The binder, an antibody Fv, covered a surface made mostly of loops, with a few strand residues, on an immunoglobulin-like domain-containing protein from Clostridium. That surface mixed tryptophans and aliphatic side chains with polar and charged groups.

Target sequence: MSNVPEKEAPVISGVKDVNLNINDKFNPLDGVSASDKTDGDLTSKIKVTGTVDTSKAGTYKLTYEVSNSKGVKTTKTCTVTVGTPAQNDTYDPSKVYNGGDKVVYNGKQYLCKWWVQGQAPGTTDAWQAL

Starting binder: VH: QVQLQQSRAELARPGASVKMSCKASGYIFTSGPIQWVKQRPGQALEWIGYIFQLFGETKNNQKFKDKATLTADKSSSTAYMQLSSLTSDDSAVYYCARLEPPNIYWGQGTTLTVSS VL: DIVLTQSPAILSVTPGDSVSLSCRASQSVGNNLHWYQQRSHESPRLLITYASTRASGIPSRFSGNGSGTDFTLNINSVETEDFGMYFCQQLGKSEFTFGGGTKLEIK

Predicted structure:
Amino acid sequence: MSNVPEKEAPVISGVKDVNLNINDKFNPLDGVSASDKTDGDLTSKIKVTGTVDTSKAGTYKLTYEVSNSKGVKTTKTCTVTVGTPAQNDTYDPSKVYNGGDKVVYNGKQYLCKWWVQGQAPGTTDAWQAL
Amino acid sequence: QVQLQQSRAELARPGASVKMSCKASGYIFTSGPIQWVKQRPGQALEWIGYIFQLFGETKNNQKFKDKATLTADKSSSTAYMQLSSLTSDDSAVYYCARLEPPNIYWGQGTTLTVSS
Amino acid sequence: DIVLTQSPAILSVTPGDSVSLSCRASQSVGNNLHWYQQRSHESPRLLITYASTRASGIPSRFSGNGSGTDFTLNINSVETEDFGMYFCQQLGKSEFTFGGGTKLEIK
Repeated sequence: MSNVPEKEAPVISGVKDVNLNINDKFNPLDGVSASDKTDGDLTSKIKVTGTVDTSKAGTYKLTYEVSNSKGVKTTKTCTVTVGTPAQNDTYDPSKVYNGGDKVVYNGKQYLCKWWVQGQAPGTTDAWQAL
Repeated sequence: QVQLQQSRAELARPGASVKMSCKASGYIFTSGPIQWVKQRPGQALEWIGYIFQLFGETKNNQKFKDKATLTADKSSSTAYMQLSSLTSDDSAVYYCARLEPPNIYWGQGTTLTVSS
Repeated sequence: DIVLTQSPAILSVTPGDSVSLSCRASQSVGNNLHWYQQRSHESPRLLITYASTRASGIPSRFSGNGSGTDFTLNINSVETEDFGMYFCQQLGKSEFTFGGGTKLEIK
């Protein structure tokens, strides 16, 4: 029995909701890493469950899981939305947008440059008018 | 875990140039911009600019337009800042920070000392 | 560019006190206002993003509110590790300006 305080759980970083167009290439581990105070880098041990069929519009759930050597587990989930360009192009203030996403707002198209939520095109440098 | 490892302290003479680095761990280098920040001893944080690697876009504080040049190398996941025509006013700690809401990750800083 | 004015410049408190720090913007930044803590000789650390969202790993004694031009960082029951500098930054429009900072020091 260890005299050390109860071990901290691993930390999974980079898990976030994703919006895709039909037939976009998607790698669920892109930008995802894991670390542990005791075991160090656990990125190669992340397990992903769930499937995303990028050829079909819909909402998909991915679950990321990693355990450290002491059996402590961390779980994170995200939602992947695959949609038609017209349905996914309209800006929605409740949606998370990531770099590469495109929307229509007030009759103009915008490109999302980096992660944003609740900030409309034209109010932040995260959006670039096209 | 996102980590930003900055290059070691620099000692330079007035009129010289230095180039600092900020190495990001993993593929998240292209998912958001890297900003650069100056802090002289006991002073406030001062925004220098950002580089958004994915689109090759840079923006600078107008004050630093001719002072700081921001570049990046995708293959090494490294952002760079070159400071030119150094003066004693350039002596400061320089930070890089990655914009990745709901988190923003900071490097440990690089100290630049400019002395005769 | 957008000027951020932080007040007070110095705030002297005893551990256990609750405090509020102000950041006022010269024009609206919506909710694109972020708070950092910087302890002596350390890099800044994100506390609050988008005015009110606590960053990962930040204790619940930190909270933020406000929108537009008037923002507040609250620290409920200050702990000894909380002493240091606090900065706000707007990320709505470049140039992404910082406030001048508030020093939180032990009384």

All structures and binding effects here were computed, not measured in a laboratory. Numbering runs sequentially along each chain. Binder residues are marked VH or VL, and unmarked residues belong to the target.

## Candidate 1: VH L99F

VH L99F probably made no real difference to predicted binding. It put an aromatic ring into CDR-H3, but neither version settled into a reliable pose, so there were no contacts to compare. The starting design remained the parent sequence.

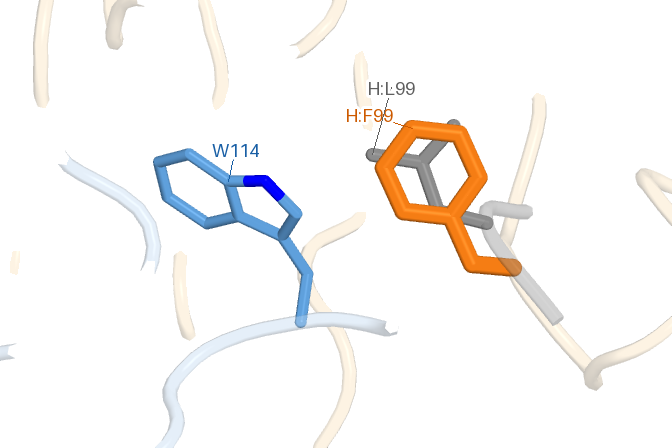
VH L99F near Trp114, with the old binder overlaid on the new pose: old side chain gray, new one orange, target residues blue. Dashes in these pictures mark polar contacts in a single prediction; the text counts only contacts that most of the models share.

## Candidate 2: VH I28V + VL L91N

Introducing VH I28V + VL L91N left predicted affinity about the same. A smaller side chain in CDR-H1 and a polar one in CDR-L3 still gave no dependable binding geometry, and both were dropped.

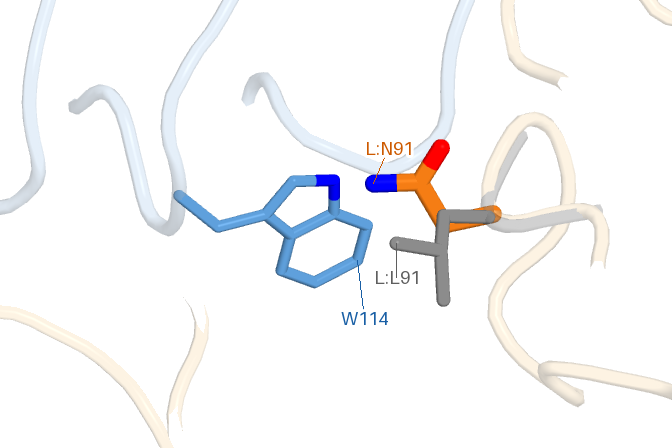
VL L91N near Trp114, with the old binder overlaid on the new pose.

## Candidate 3: VH I28H + VL N32L

VH I28H + VL N32L seemed to leave modelled affinity intact. CDR-H1 became more polar and CDR-L1 more hydrophobic, but placement on the target stayed uncertain. Neither substitution was kept.

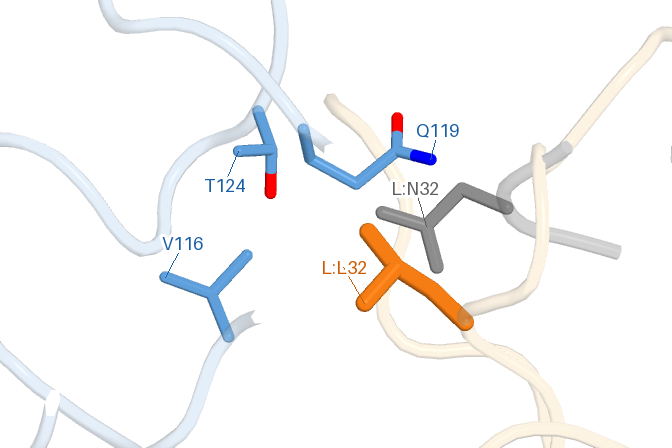
VL N32L with Val116, Gln119 and Thr124.

## Candidate 4: VH P101Y + VL G92L

Predicted affinity after VH P101Y + VL G92L stood above that of the parent sequence, and a credible pose emerged. In CDR-H3, VH Tyr101 packed against Val96 and Trp115 and made a backbone hydrogen bond to Asn98. In CDR-L3, VL Leu92 rested on Thr124 and made backbone hydrogen bonds with Thr124 and Asp125.

The larger side chains plausibly anchored the Fv on separate patches, and replacing proline also freed a backbone NH. Since they arrived together, neither could take sole credit. Both were carried forward.

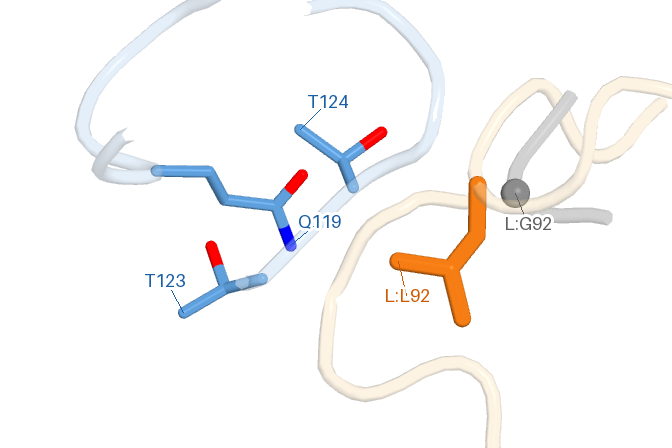
VL G92L with Gln119, Thr123 and Thr124, the old binder overlaid on the new pose.

## Candidate 5: VL N31D

Adding VL N31D was expected to make binding tighter. This CDR-L1 position only grazed Gln119, whether neutral or negatively charged. Meanwhile, Trp115 lost its packing with VH Leu99 and VL Leu46 and its hydrogen bond from VL Thr49. The contacts did not explain the gain, but the candidate became the parent sequence.

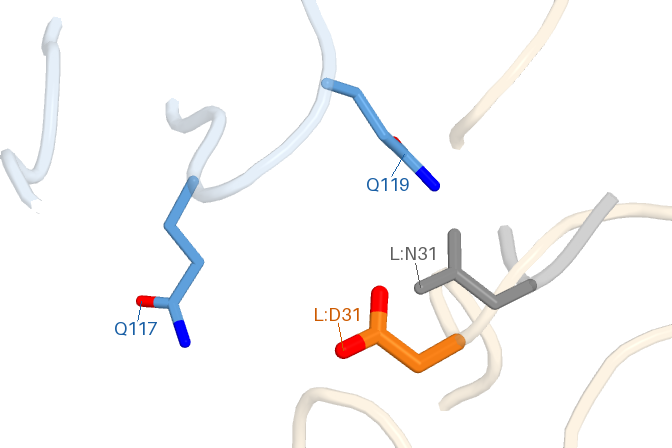
VL N31D with Gln117 and Gln119.

## Candidate 6: VH P102R

VH P102R probably impaired binding, according to the prediction. VH Pro102 in CDR-H3 had only brushed Trp115, whereas arginine packed against it. The extra contact may have been outweighed by losing proline's rigidity or by placing a charge there. The proline stayed.

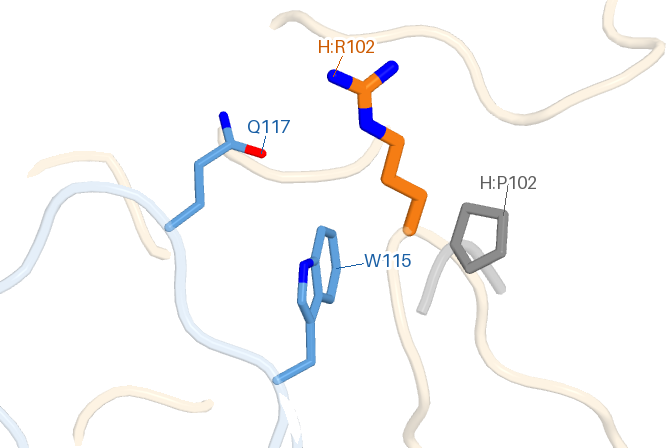
VH P102R with Trp115 and Gln117.

## Candidate 7: VH P33V + VH F55I

Introducing VH P33V + VH F55I increased predicted affinity. In CDR-H1, VH Pro33 had packed on Trp114. Valine kept that contact, added packing on Lys113 and formed a hydrogen bond between its backbone and that of Lys113, perhaps using the NH that proline lacks. In CDR-H2, VH Ile55 lay against Leu111 as phenylalanine had. VL Tyr50 also gained a hydrogen bond to the Trp115 backbone.

The backbone pairing was an attractive explanation, but the substitutions were never separated. Both joined the parent sequence.

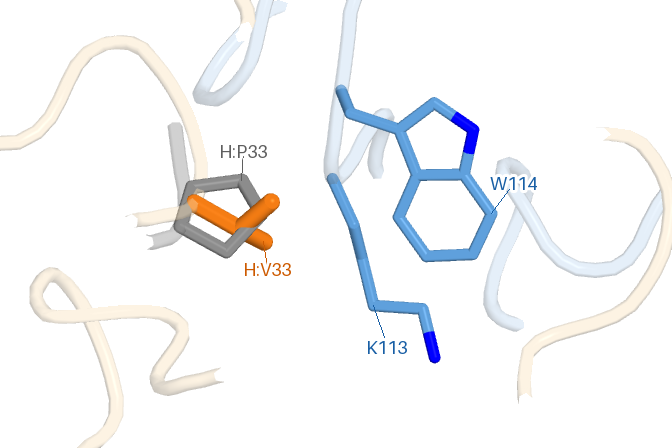
VH P33V with Lys113 and Trp114.

## Candidate 8: VH S31F + VH P102R

VH S31F + VH P102R seemed to diminish modelled affinity. In CDR-H1, VH Ser31 gave up its backbone hydrogen bond with Gly99, and phenylalanine lay over Gly99 and Gly100 instead. VH Arg102 found no stable partner.

VH Leu99 and VL His34 gained packing on Trp115, and VH Tyr101 bonded to Gln117. However, VH Phe52 left Gly99, and VL Tyr50 lost its bond to the Trp115 backbone. The arginine, already unfavorable alone, could have accounted for the decline. Neither substitution was retained.

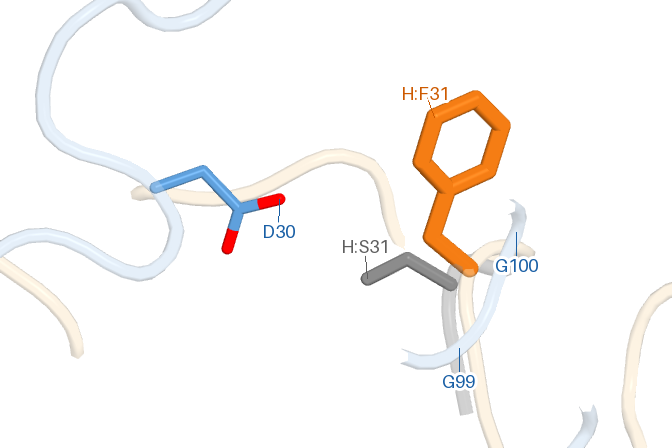
VH S31F with Asp30, Gly99 and Gly100, the old binder overlaid on the new pose.

## Candidate 9: VH P102R

Predicted affinity after VH P102R, now alone in the updated parent sequence, stood below that of the parent. Arginine made no lasting contact where proline had skimmed Trp115. VL His34 gained packing on Trp115 and VL Leu91 on Trp114, but VH Phe52 again left Gly99, and VL Tyr50 traded its Trp115 backbone bond for one to Gln119. This suggested that the proline helped indirectly, by shaping the loop, and it was kept.

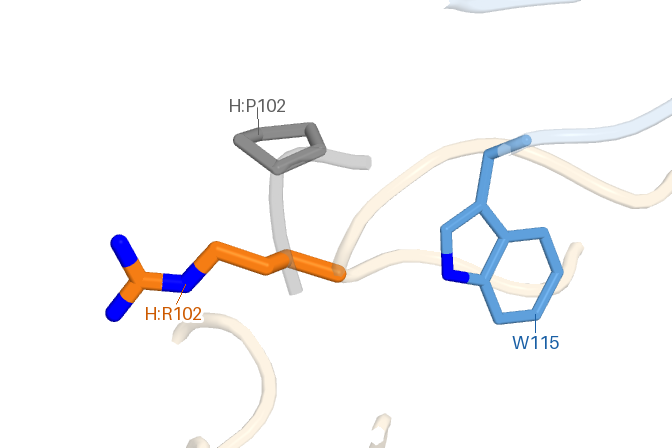
VH P102R beside Trp115.

## Candidate 10: VH L99F + VH P102R

Adding VH L99F + VH P102R was expected to weaken binding. VH Phe99 packed on Trp114 just as leucine had, and VH Arg102 scarcely reached Trp115. The contacts of VH Phe52 with Gly99 and VL Tyr50 with the Trp115 backbone were lost again. The added ring apparently could not offset the arginine, and the pair was discarded.

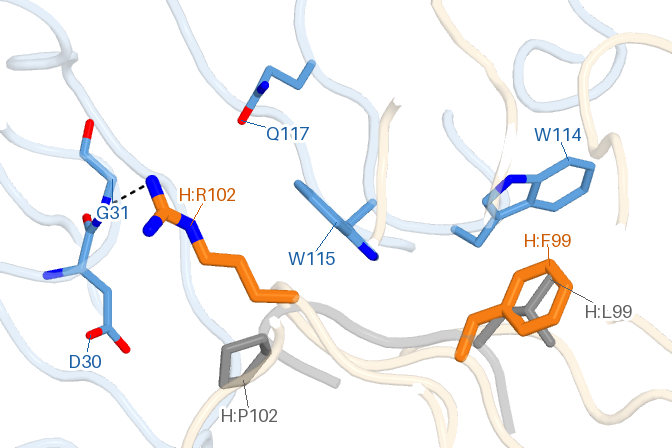
VH L99F + VH P102R with Trp114, Trp115 and Gln117, the old binder overlaid on the new pose.

## Candidate 11: VH Y101G + VH P102R

VH Y101G + VH P102R probably impaired binding severely, going by the prediction. VH Gly101 made backbone hydrogen bonds to Asn98 and Trp115, and VH Arg102 bonded to Gln117. However, the tyrosine's packing on Val96 and Trp115 vanished, as did that of VL Thr49 on Trp115.

The drop exceeded that for arginine alone, suggesting that hydrogen bonds could not replace the ring, though glycine may also have loosened the loop. The parent sequence stood.

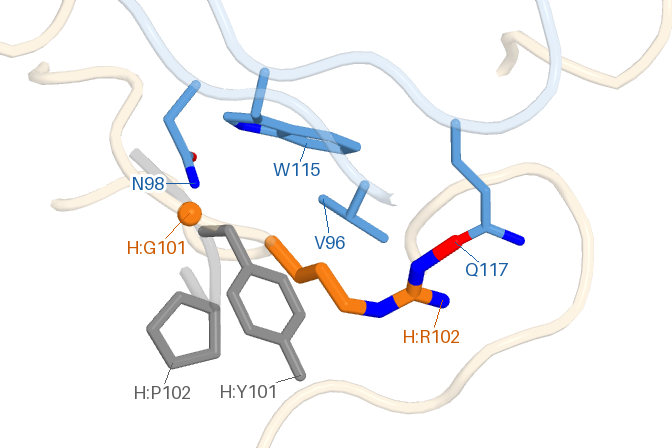
VH Y101G + VH P102R with Val96, Asn98, Trp115 and Gln117, the old binder overlaid on the new pose.

## Candidate 12: VH Y101Q

Introducing VH Y101Q decreased predicted affinity. Glutamine kept the same partners, packing on Val96 and Trp115 with a backbone bond to Asn98. The difference presumably lay in packing quality, since a flexible polar side chain covers a hydrophobic patch less well than a broad ring. Tyrosine was retained.

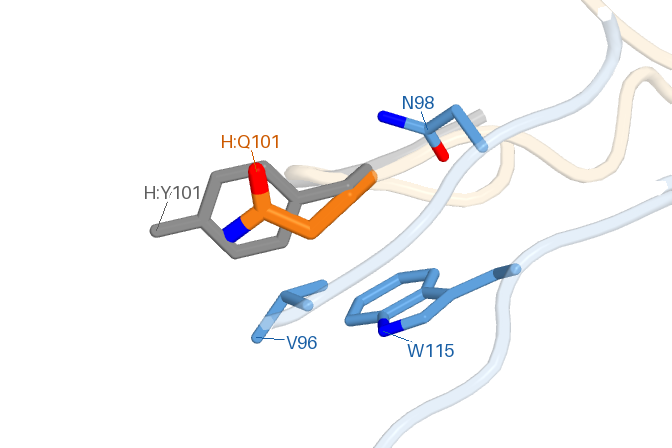
VH Y101Q with Val96, Asn98 and Trp115, the old binder overlaid on the new pose.

## Candidate 13: VL S94T

VL S94T seemed to leave modelled affinity intact. Like serine, threonine in CDR-L3 hydrogen-bonded to Asp125 through both backbone and side chain. Its packing moved from Asp125 to Trp114, while VL Lys93 came against Asp125. The shared hydroxyl likely made the two interchangeable, and serine stayed.

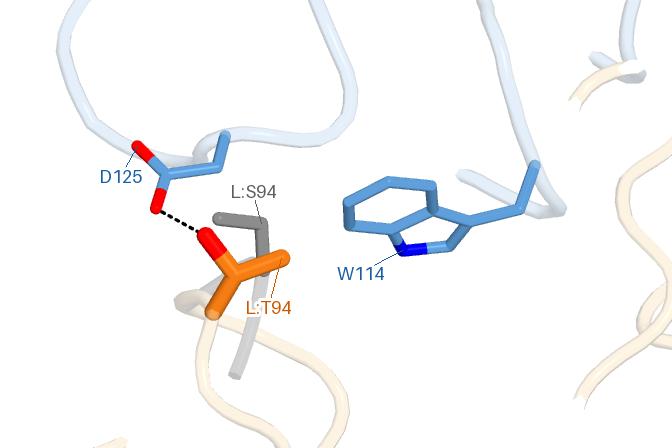
VL S94T with Trp114 and Asp125.

## Candidate 14: VH S31F

Predicted affinity after VH S31F stood roughly level with that of the parent sequence. The backbone bond to Gly99 gave way to a glancing contact, and VH Phe52 left Gly99, while VH Leu54 gained packing on Leu111. These changes may have cancelled out, which further implicated the arginine in candidate 8. The substitution was not adopted.

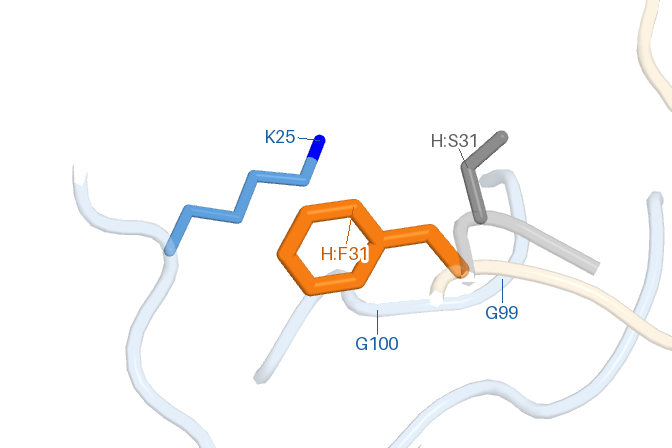
VH S31F with Lys25, Gly99 and Gly100, the old binder overlaid on the new pose.

## What the predictions favored

The best design was candidate 7, carrying VH P33V + VH F55I + VH P101Y + VL N31D + VL G92L. Its predicted binding was far better than the starting design's, with moderate confidence in the interface.

Final binder: VH: QVQLQQSRAELARPGASVKMSCKASGYIFTSGVIQWVKQRPGQALEWIGYIFQLIGETKNNQKFKDKATLTADKSSSTAYMQLSSLTSDDSAVYYCARLEYPNIYWGQGTTLTVSS VL: DIVLTQSPAILSVTPGDSVSLSCRASQSVGDNLHWYQQRSHESPRLLITYASTRASGIPSRFSGNGSGTDFTLNINSVETEDFGMYFCQQLLKSEFTFGGGTKLEIK

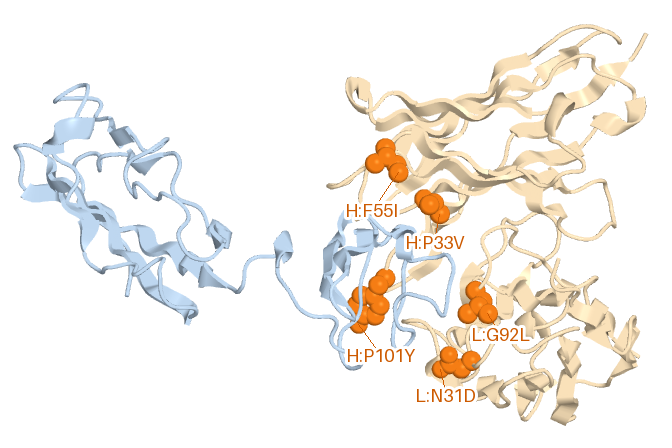
The final complex, with the target pale blue, the binder pale orange and side chains that differ from the start as orange spheres.

The predictions favored hydrophobic and aromatic side chains around the target's adjacent tryptophans. Trp114 was covered by VH Val33, VH Tyr50, VH Leu99 and VL Phe96, and Trp115 by VH Tyr101, VH Ile104, VL Tyr50 and the framework residue VL Thr49. VH Phe52 and VH Ile55 extended the packing to Leu111.

Polar partners surrounded this core. Lys113 formed a salt bridge with VH Glu57, a hydrogen bond with VH Tyr50 and a backbone pairing with VH Val33. Gln119 bonded to VL Asn32, and Asp125 to the VL Leu92 backbone and a small hydroxyl residue at VL 94, where serine or threonine served. VL Asp31 was preferred to asparagine for no evident reason.

The clearest preferences were in CDR-H3: an aromatic ring at VH 101 against Val96 and Trp115, followed by proline at VH 102. The predictions argued against glutamine or glycine in place of that ring, and against arginine in place of that proline.